# Side-chain replacements in a minibinder for an Acinetobacter tetratricopeptide repeat protein

The target is a tetratricopeptide repeat family protein from the Acinetobacter calcoaceticus/baumannii complex.

Target sequence: MTSGEDEKIKQTLAPLIPEIKKVTAKKQREMALMNIYMLSGMYKEAYELNEQQIKEKPLPQRIMFRCTLLEKLNEAKVKIQQCHEASAQLIQTELSKSSSKNDPQYRDAQFVYLTEMYKAGHTDYKAKIQKFIDETKDVASKDKYKSLYDADIESFYGTDSPNYVPESLK

Starting minibinder: MTEEEERERVKRINRKILEAALKSGSKDAYYVFPSLFTNDVGREVLKENEEEVKKRKDILYFLYFFYFLYFFF

A model of the two together, with the target as the first chain:
Amino acid sequence: MTSGEDEKIKQTLAPLIPEIKKVTAKKQREMALMNIYMLSGMYKEAYELNEQQIKEKPLPQRIMFRCTLLEKLNEAKVKIQQCHEASAQLIQTELSKSSSKNDPQYRDAQFVYLTEMYKAGHTDYKAKIQKFIDETKDVASKDKYKSLYDADIESFYGTDSPNYVPESLK
Amino acid sequence: MTEEEERERVKRINRKILEAALKSGSKDAYYVFPSLFTNDVGREVLKENEEEVKKRKDILYFLYFFYFLYFFF
Repeated sequence: MTSGEDEKIKQTLAPLIPEIKKVTAKKQREMALMNIYMLSGMYKEAYELNEQQIKEKPLPQRIMFRCTLLEKLNEAKVKIQQCHEASAQLIQTELSKSSSKNDPQYRDAQFVYLTEMYKAGHTDYKAKIQKFIDETKDVASKDKYKSLYDADIESFYGTDSPNYVPESLK
Repeated sequence: MTEEEERERVKRINRKILEAALKSGSKDAYYVFPSLFTNDVGREVLKENEEEVKKRKDILYFLYFFYFLYFFF
């Protein structure tokens, strides 16, 4: 990770914020702002915008994103894990609905449930995620889940992660 | 500003966002891209950069994954 490229990204994107704020289409404006905030490391601004969006409509993906933002803000690990637990419970509720079982995205929601349970501190779920990927027969879906696992799950509790819990603190 | 002028402003901004995300070494790119799939302007920008996006399968799969979550719920 090079800090020079990150600073160049900030210098390119931050000046766009005043232009974006003039966009009258609310959905477009907020999406562009959130993208800029995340790419520029403006996590406090991203968190505040996401909290406003949750207040307007508490969609599960907004709740999940809150958990990610708490991680970026280096919040207490218990708070982050509780956030992921709450997110997992929302997903489980949606999975239990009969209409959800017929949805082509049902398997994607199952994957998200497993990953949120793992992030919530249920470390036995790492093996469940790996088994889920191994059992995926569709090549494109399997590649998708493996790419997500490698990007987000494999190192989630690693020593370089803000979620790391040193053995001395257990 | 006309609807067409605003559309072009948003498209130009989305191009710069996508360019930055493709160059980023940060996992933040994985959380940002669902918004580009959720509107026609963003999809046009992704199509303009299809070859570069395809080279980044990690980003591409994250976009598809969050796109489904965006509309599943």

All structures and binding outcomes here are computed, not measured.

## Round 1: R9H, N39D, F65V

In the starting binder, R9 on helix 1 forms a salt bridge with the target's E19, loop residue N39 hydrogen-bonds to its Q28, and F65 on helix 4 rests against its F111, V112 and L148.

Together, the replacements make predicted binding stronger, and this design becomes the template. D39 keeps the hydrogen bond and adds contact with target M31, while H9 only grazes E19 and V65 retains L148. The smaller valine may let helix 4 settle differently, since binder F68 now reaches target V112, but no single replacement can be credited.

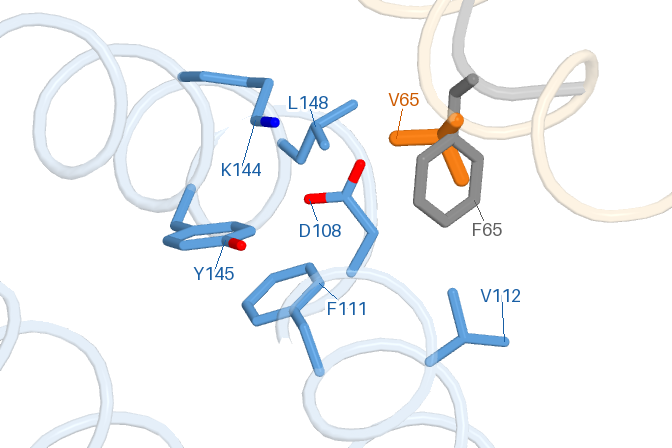
F65V beside target F111, V112 and L148, with the old side chain gray, the new one orange and target residues blue. These views use one predicted model apiece and draw its polar contacts as dashes; the text counts only contacts that most of the models share.

## Round 2: A21V

A21, on the binder's helix 1, sits against the target's L39.

Computed binding drops sharply, so the template stays. Valine touches the same leucine and finds no new partner, while binder D39, Y61 and F68 lose contacts elsewhere. Probably the space is too tight for a branched side chain, which also suits a helix less well than alanine.

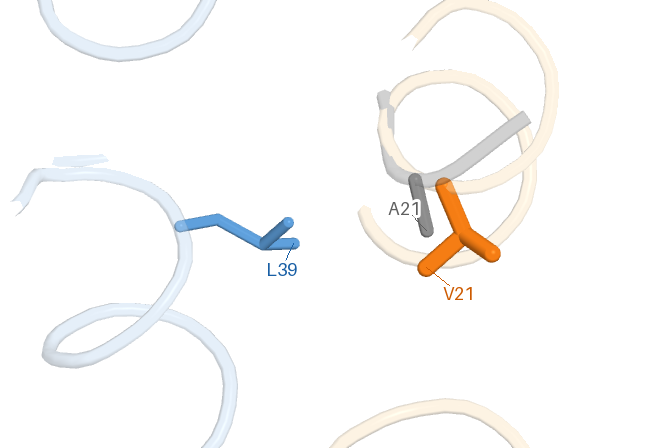
A21V next to target L39.

## Round 3: V41Y

Binder V41, on helix 3, makes only glancing contact with the target's Q28.

The model rates the variant less likely to bind, and it is set aside. Tyrosine actually makes fuller contact with Q28, so the contacts do not explain the loss.

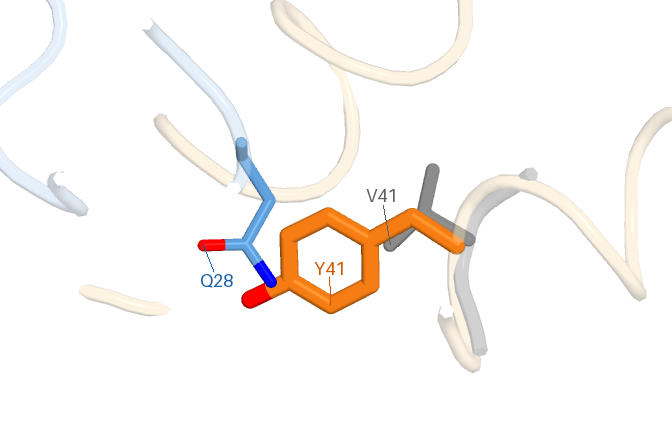
V41Y next to target Q28.

## Round 4: K16M, I17F, L69R

On binder helix 1, K16 lies against the target's L16, and I17 against its A32, N35 and I36. L69, on helix 4, touches target Q61 and M64.

Predicted binding is much weaker, and the template is unchanged. M16 keeps its partner and F17 extends to target L13 and L39, but R69 has no stable contact. Putting a charge where leucine met methionine may be costly. The ring could also crowd its neighbor, binder A20, which loses target L13.

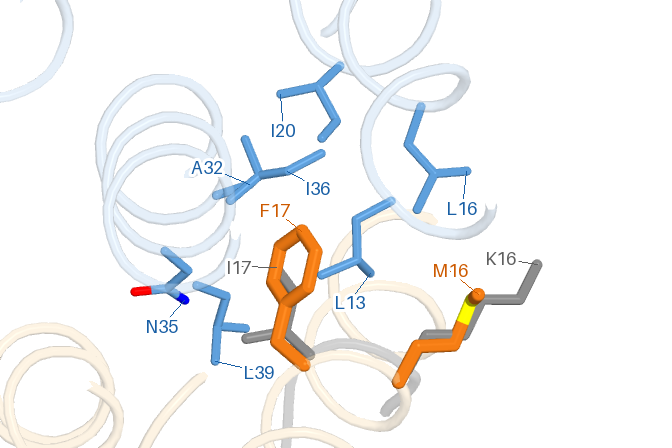
I17F and K16M among target L13, L16, A32, N35, I36 and L39.

## Round 5: E6F

Near the start of the binder, E6 touches the target's V23 and T24. It hydrogen-bonds to T24 and to the backbone at T24 and A25.

Computed binding goes down, and E6 stays. Phenylalanine contacts target V23, A25 and Q28 but cannot make those hydrogen bonds. This target loop seems to need a polar partner more than extra hydrophobic surface.

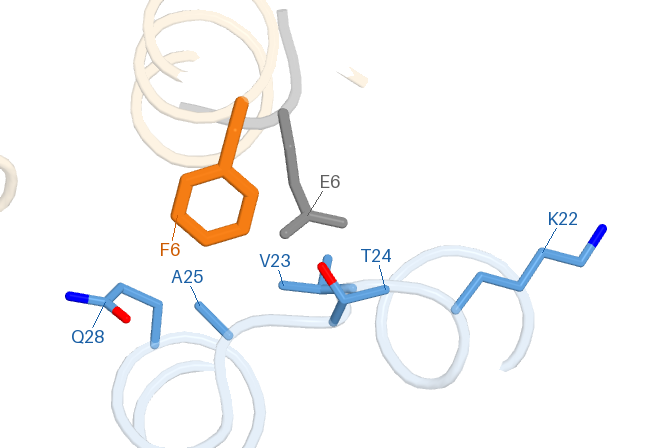
E6F beside target V23, T24, A25 and Q28.

## Round 6: K27L

K27, on the binder's helix 2, just brushes the target's A151.

This design is less likely to bind, by the model, and is dropped. Leucine finds no lasting partner. Little direct contact is lost, so the reason is uncertain, though lysine's charge may suit the acidic D152 next to A151.

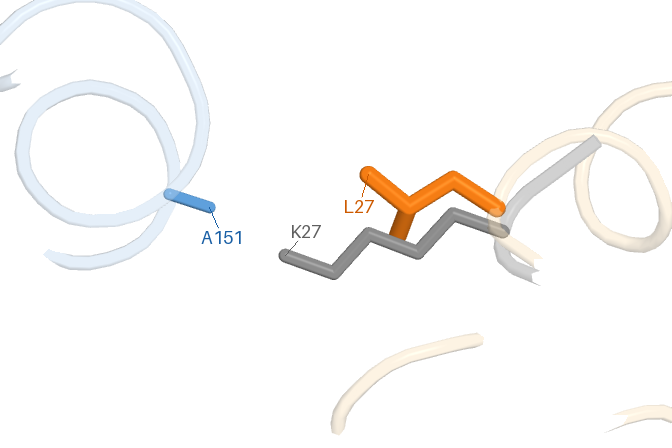
K27L near target A151.

## Round 7: I13M, S24E, Y67H

Binder I13 meets the target's I20. Loop residue S24 lightly touches target D6, I9 and L39, and Y67 skims Q105.

The set weakens predicted binding greatly and is not kept. M13 still meets I20, E24 only grazes I9, and H67 loses contact. Binder D28 and Y31 also lose interactions. A new negative charge near target D6 might disturb the fit, but its effect cannot be separated from the others.

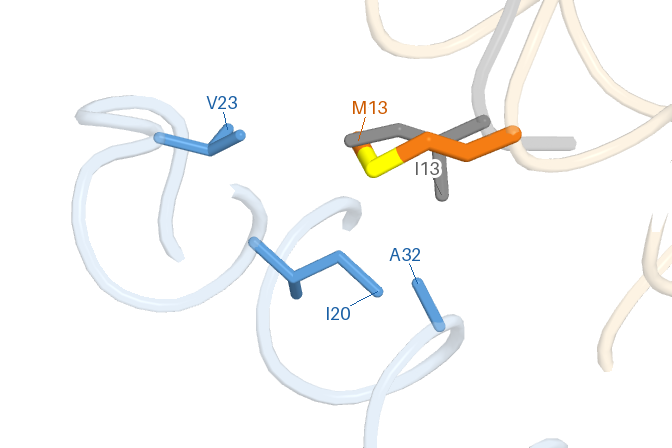
I13M with target I20, V23 and A32.

## Round 8: H9M, I17Y, D39L

In the template, H9 is marginally in contact with the target's E19 and V23, and I17 sits against its A32, N35 and I36. D39 hydrogen-bonds to target Q28 and touches M31.

Computed binding falls, leaving the template in place. Yet M9 lies against E19, Y17 adds target L13 and a hydrogen bond to N35, and L39 adds target K27. These gains may be outweighed by losing the hydrogen bond to Q28 and the contacts of binder F68 with target D108, A109 and V112.

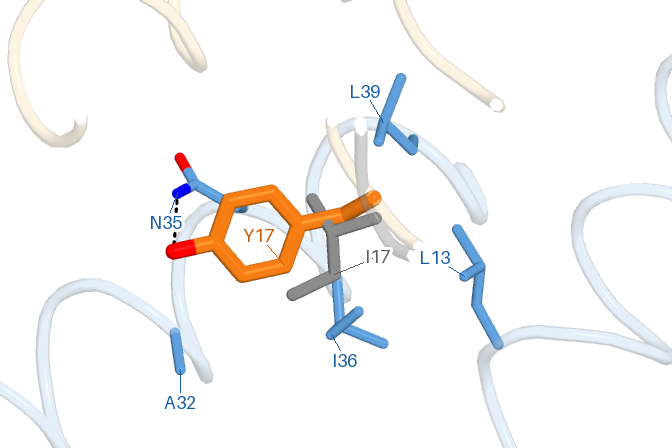
I17Y among target L13, A32, N35, I36 and L39.

## Round 9: A20G, Y61F, F68Y

Binder A20 touches the target's I9 and L13. Y61 hydrogen-bonds to target D143 and lies along K144 and S147, while F68 covers Q105, D108, A109 and V112.

Predicted binding is about the same, so the template stands. G20 makes only faint contact, F61 gives up the hydrogen bond but reaches L148, and Y68 keeps Q105 and D108. Binder H9 gains a hydrogen bond to target E19. Either these conservative replacements are each tolerated or their effects cancel.

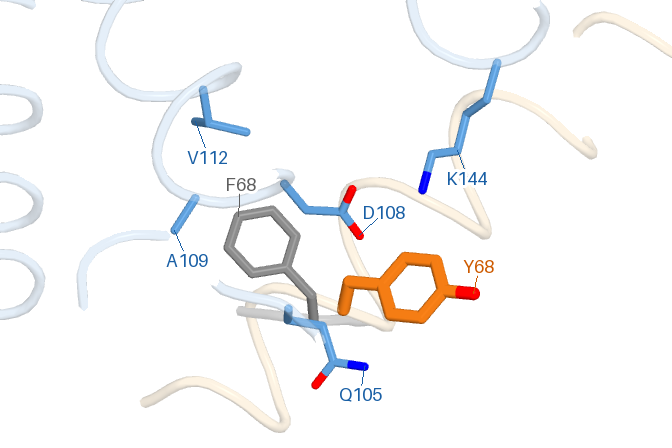
F68Y beside target Q105, D108, A109 and V112.

## Round 10: V10G, K16E, Y64F

Binder V10 rests on the target's V23 and Q28, K16 on its L16, and Y64 on its K144.

By the model, binding becomes far less likely, and the set is discarded. E16 still touches L16, but G10 and F64 have no steady partners. Binder E6 also loses much of its hold on target V23 and T24. Glycine removes packing and tends to loosen helices, so it may unsettle this end of helix 1, though it is not tested alone.

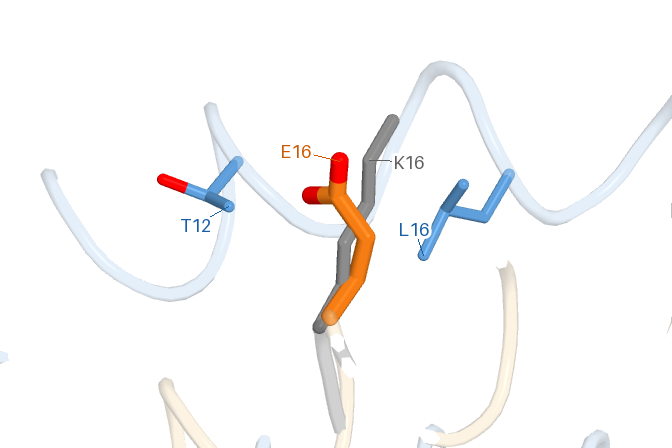
K16E near target T12 and L16.

## Round 11: I17L, F68Q, Y70R

Binder I17 contacts the target's A32, N35 and I36. On helix 4, F68 spans target Q105, D108, A109 and V112, and Y70 leans on Q61.

Computed binding goes down steeply, and nothing is carried forward. L17 keeps its partners and adds target L13. Q68 is left with a backbone hydrogen bond to Q105, R70 loses contact, and binder D39 lets go of target Q28 and M31. Removing the aromatic rings from helix 4 is a plausible cause.

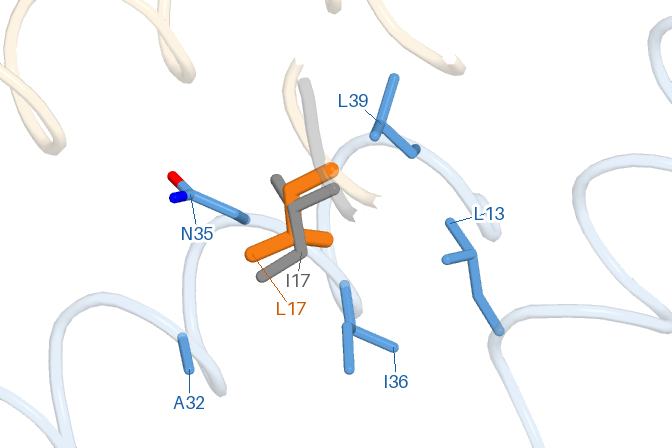
I17L among target L13, A32, N35, I36 and L39.

## Round 12: I17L, D28A, L69E

I17 is again replaced at its site by target A32, N35 and I36. Binder D28 forms a salt bridge with the target's K72, hydrogen-bonds to Y43 and touches M38. Binder L69 meets target Q61 and M64.

The result is much weaker predicted binding, so the template holds. L17 behaves as before, A28 keeps only M38, and E69 hydrogen-bonds to Q61 but leaves M64. Losing aspartate's polar links and leucine's hydrophobic contact could both matter. I17L, shared with round 11, cannot be cleared either.

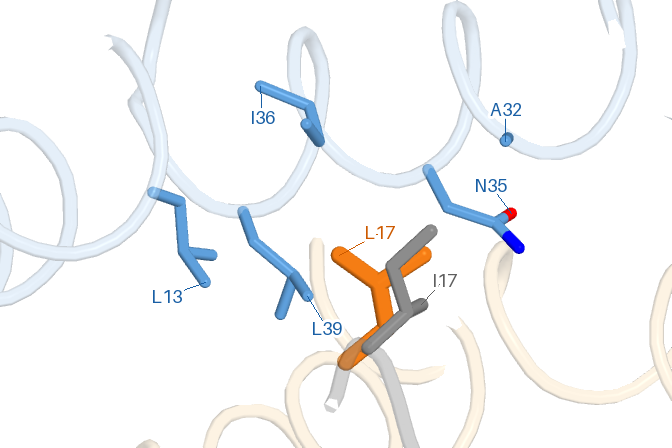
I17L with target L13, A32, N35, I36 and L39.

## Round 13: E6G, F68M, F72G

Binder E6 holds the target's V23–A25 loop, and F68 covers its Q105, D108, A109 and V112. F72, in the binder's tail, touches target E94, L95, S100, D103 and A109.

The model finds this variant far less likely to bind, and it is not adopted. Neither glycine keeps a stable contact, and M68 merely brushes Q105. Stripping side chains from both ends of the binder at once probably explains the size of the drop.

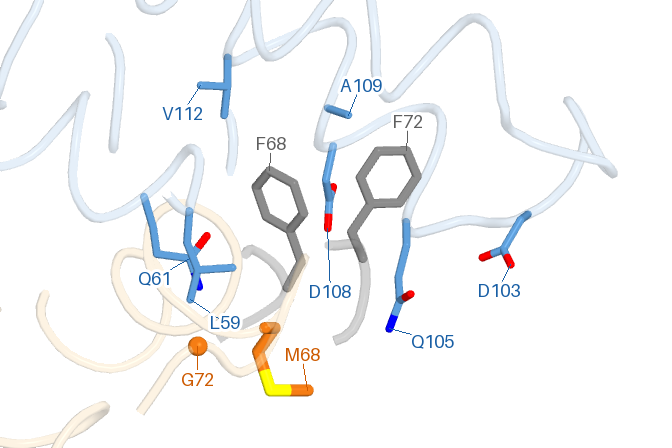
F68M and F72G near target D103, Q105, D108, A109 and V112.

## Round 14: E6L, V32T, F73H

Binder E6 hydrogen-bonds to the target's T24 and A25, V32 lies against its N35 and L39, and the terminal F73 meets its P60, I91 and E94.

A large fall in computed binding leaves the template as it is. L6 hardly reaches the loop, T32 loses L39, and H73 trades its packing for a backbone hydrogen bond to target K57. The likely problem is mismatched chemistry: a hydrophobic residue at a hydrogen-bonding site, and more polar ones at hydrophobic sites.

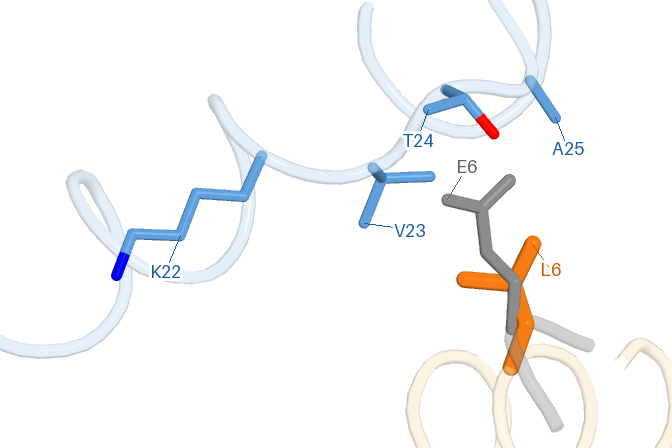
E6L beside target K22, V23, T24 and A25.

## Round 15: H9Y, V10H, D28L

Binder H9 grazes the target's E19 and V23, V10 touches its V23 and Q28, and D28 makes polar links to its Y43 and K72.

Predicted binding weakens, and the replacements are dropped. Y9 hydrogen-bonds to E19, and H10 keeps valine's partners, though binder E6 loses contacts with the target loop. L28 still touches Y43 and K72, without the hydrogen bond or salt bridge. As in round 12, losing the carboxylate may contribute.

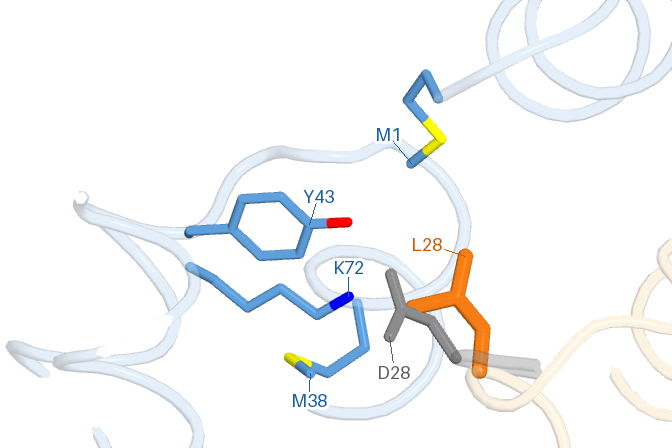
D28L among target M1, M38, Y43 and K72.

## Round 16: F72R

The binder's F72 lies against the target's E94, L95, S100, D103 and A109, a largely polar and acidic patch.

Computed binding goes up, and this design becomes the template. R72 touches less of the patch but hydrogen-bonds to S100 and forms a salt bridge with D103. Binder Y61, V65 and Y67 also gain contacts. A long, positive side chain appears to suit this surface better than a ring, offering interactions that round 13's glycine also lacks.

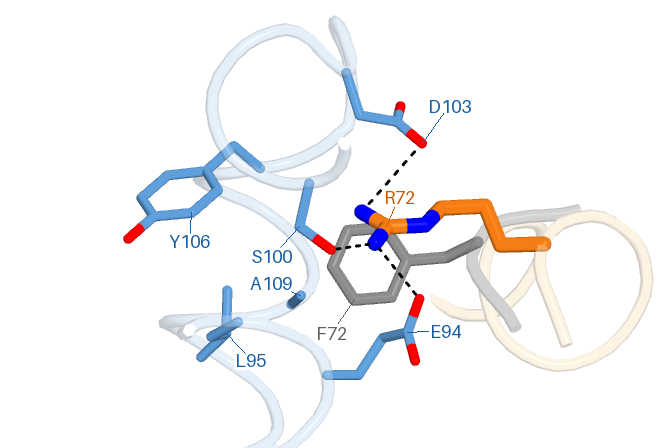
F72R near target E94, L95, S100, D103 and A109.

## Round 17: G25R, Y61E, Y67S

Binder G25, in a loop, is just within reach of the target's M1. Y61 hydrogen-bonds to target D143 and touches K144 and S147, and Y67 rests on Q105.

Predicted binding hardly changes, so the round 16 template remains. R25 skims target S3 and D6, E61 keeps only K144, and S67 hydrogen-bonds to Q105. Together with round 9, this suggests that tyrosine at binder position 61 is dispensable.

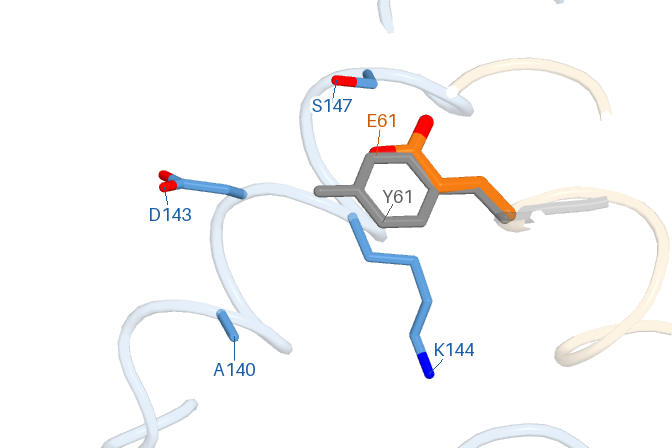
Y61E beside target A140, D143, K144 and S147.

## Round 18: S26H

Binder loop residue S26 lightly touches the target's M1.

The variant is less likely to bind, according to the model, and S26 stays. Histidine contacts M1 and hydrogen-bonds to its backbone, but binder D28, V65 and F68 lose target M38, Y145 and D108, respectively. A bond to a probably mobile chain end may not repay that disturbance.

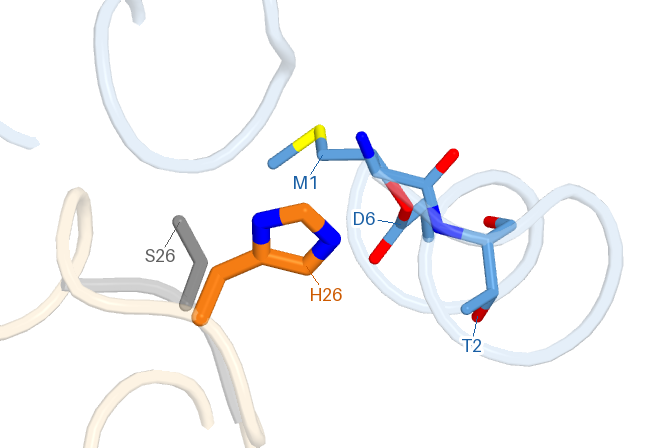
S26H near target M1, T2 and D6.

## What this target wants from a binder

The best design comes from round 16 and carries R9H, N39D, F65V and F72R. Its modelled interface is confident, and its predicted binding is much stronger than that of the starting binder.

Final sequence: MTEEEEREHVKRINRKILEAALKSGSKDAYYVFPSLFTDDVGREVLKENEEEVKKRKDILYFLYVFYFLYFRF

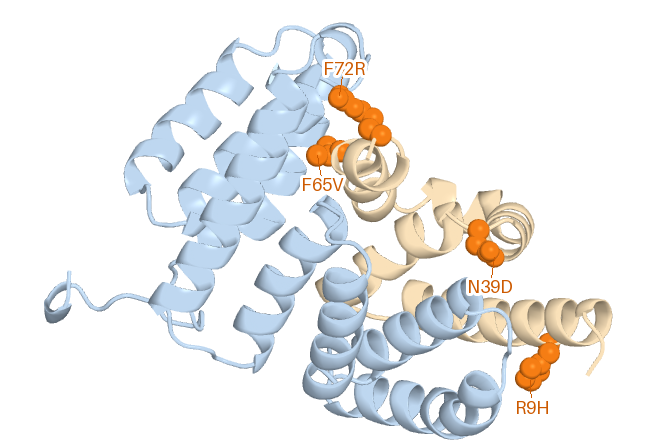
The final complex, with the target pale blue, the binder pale orange and side chains that differ from the start as orange spheres.

The predictions favor a hydrophobic face on binder helices 1 and 2, flanked by matched polar residues. The clearest evidence, from single replacements, supports E6 for hydrogen bonds to the target's T24–A25 loop, a small A21 against target L39, and R72 for target S100 and D103.

Combined replacements give more tentative support to keeping binder V10, I13, I17 and V32 hydrophobic, D28 paired with target Y43 and K72, and D39 hydrogen-bonded to target Q28. At the binder's far end, they favor an aromatic at 68, leucine at 69 for target M64, and phenylalanine at 73 for target P60. Valine suffices at 65, and position 61 looks permissive.

The predictions argue against extra bulk at binder positions 21, 26 and 41, leucine in place of K27, hydrophobic substitutes for E6 or D28, and glycine at 6, 10 or 72. Added contact alone often fails to raise computed binding, so favor side chains that match the local chemistry and leave the rest of the interface seated.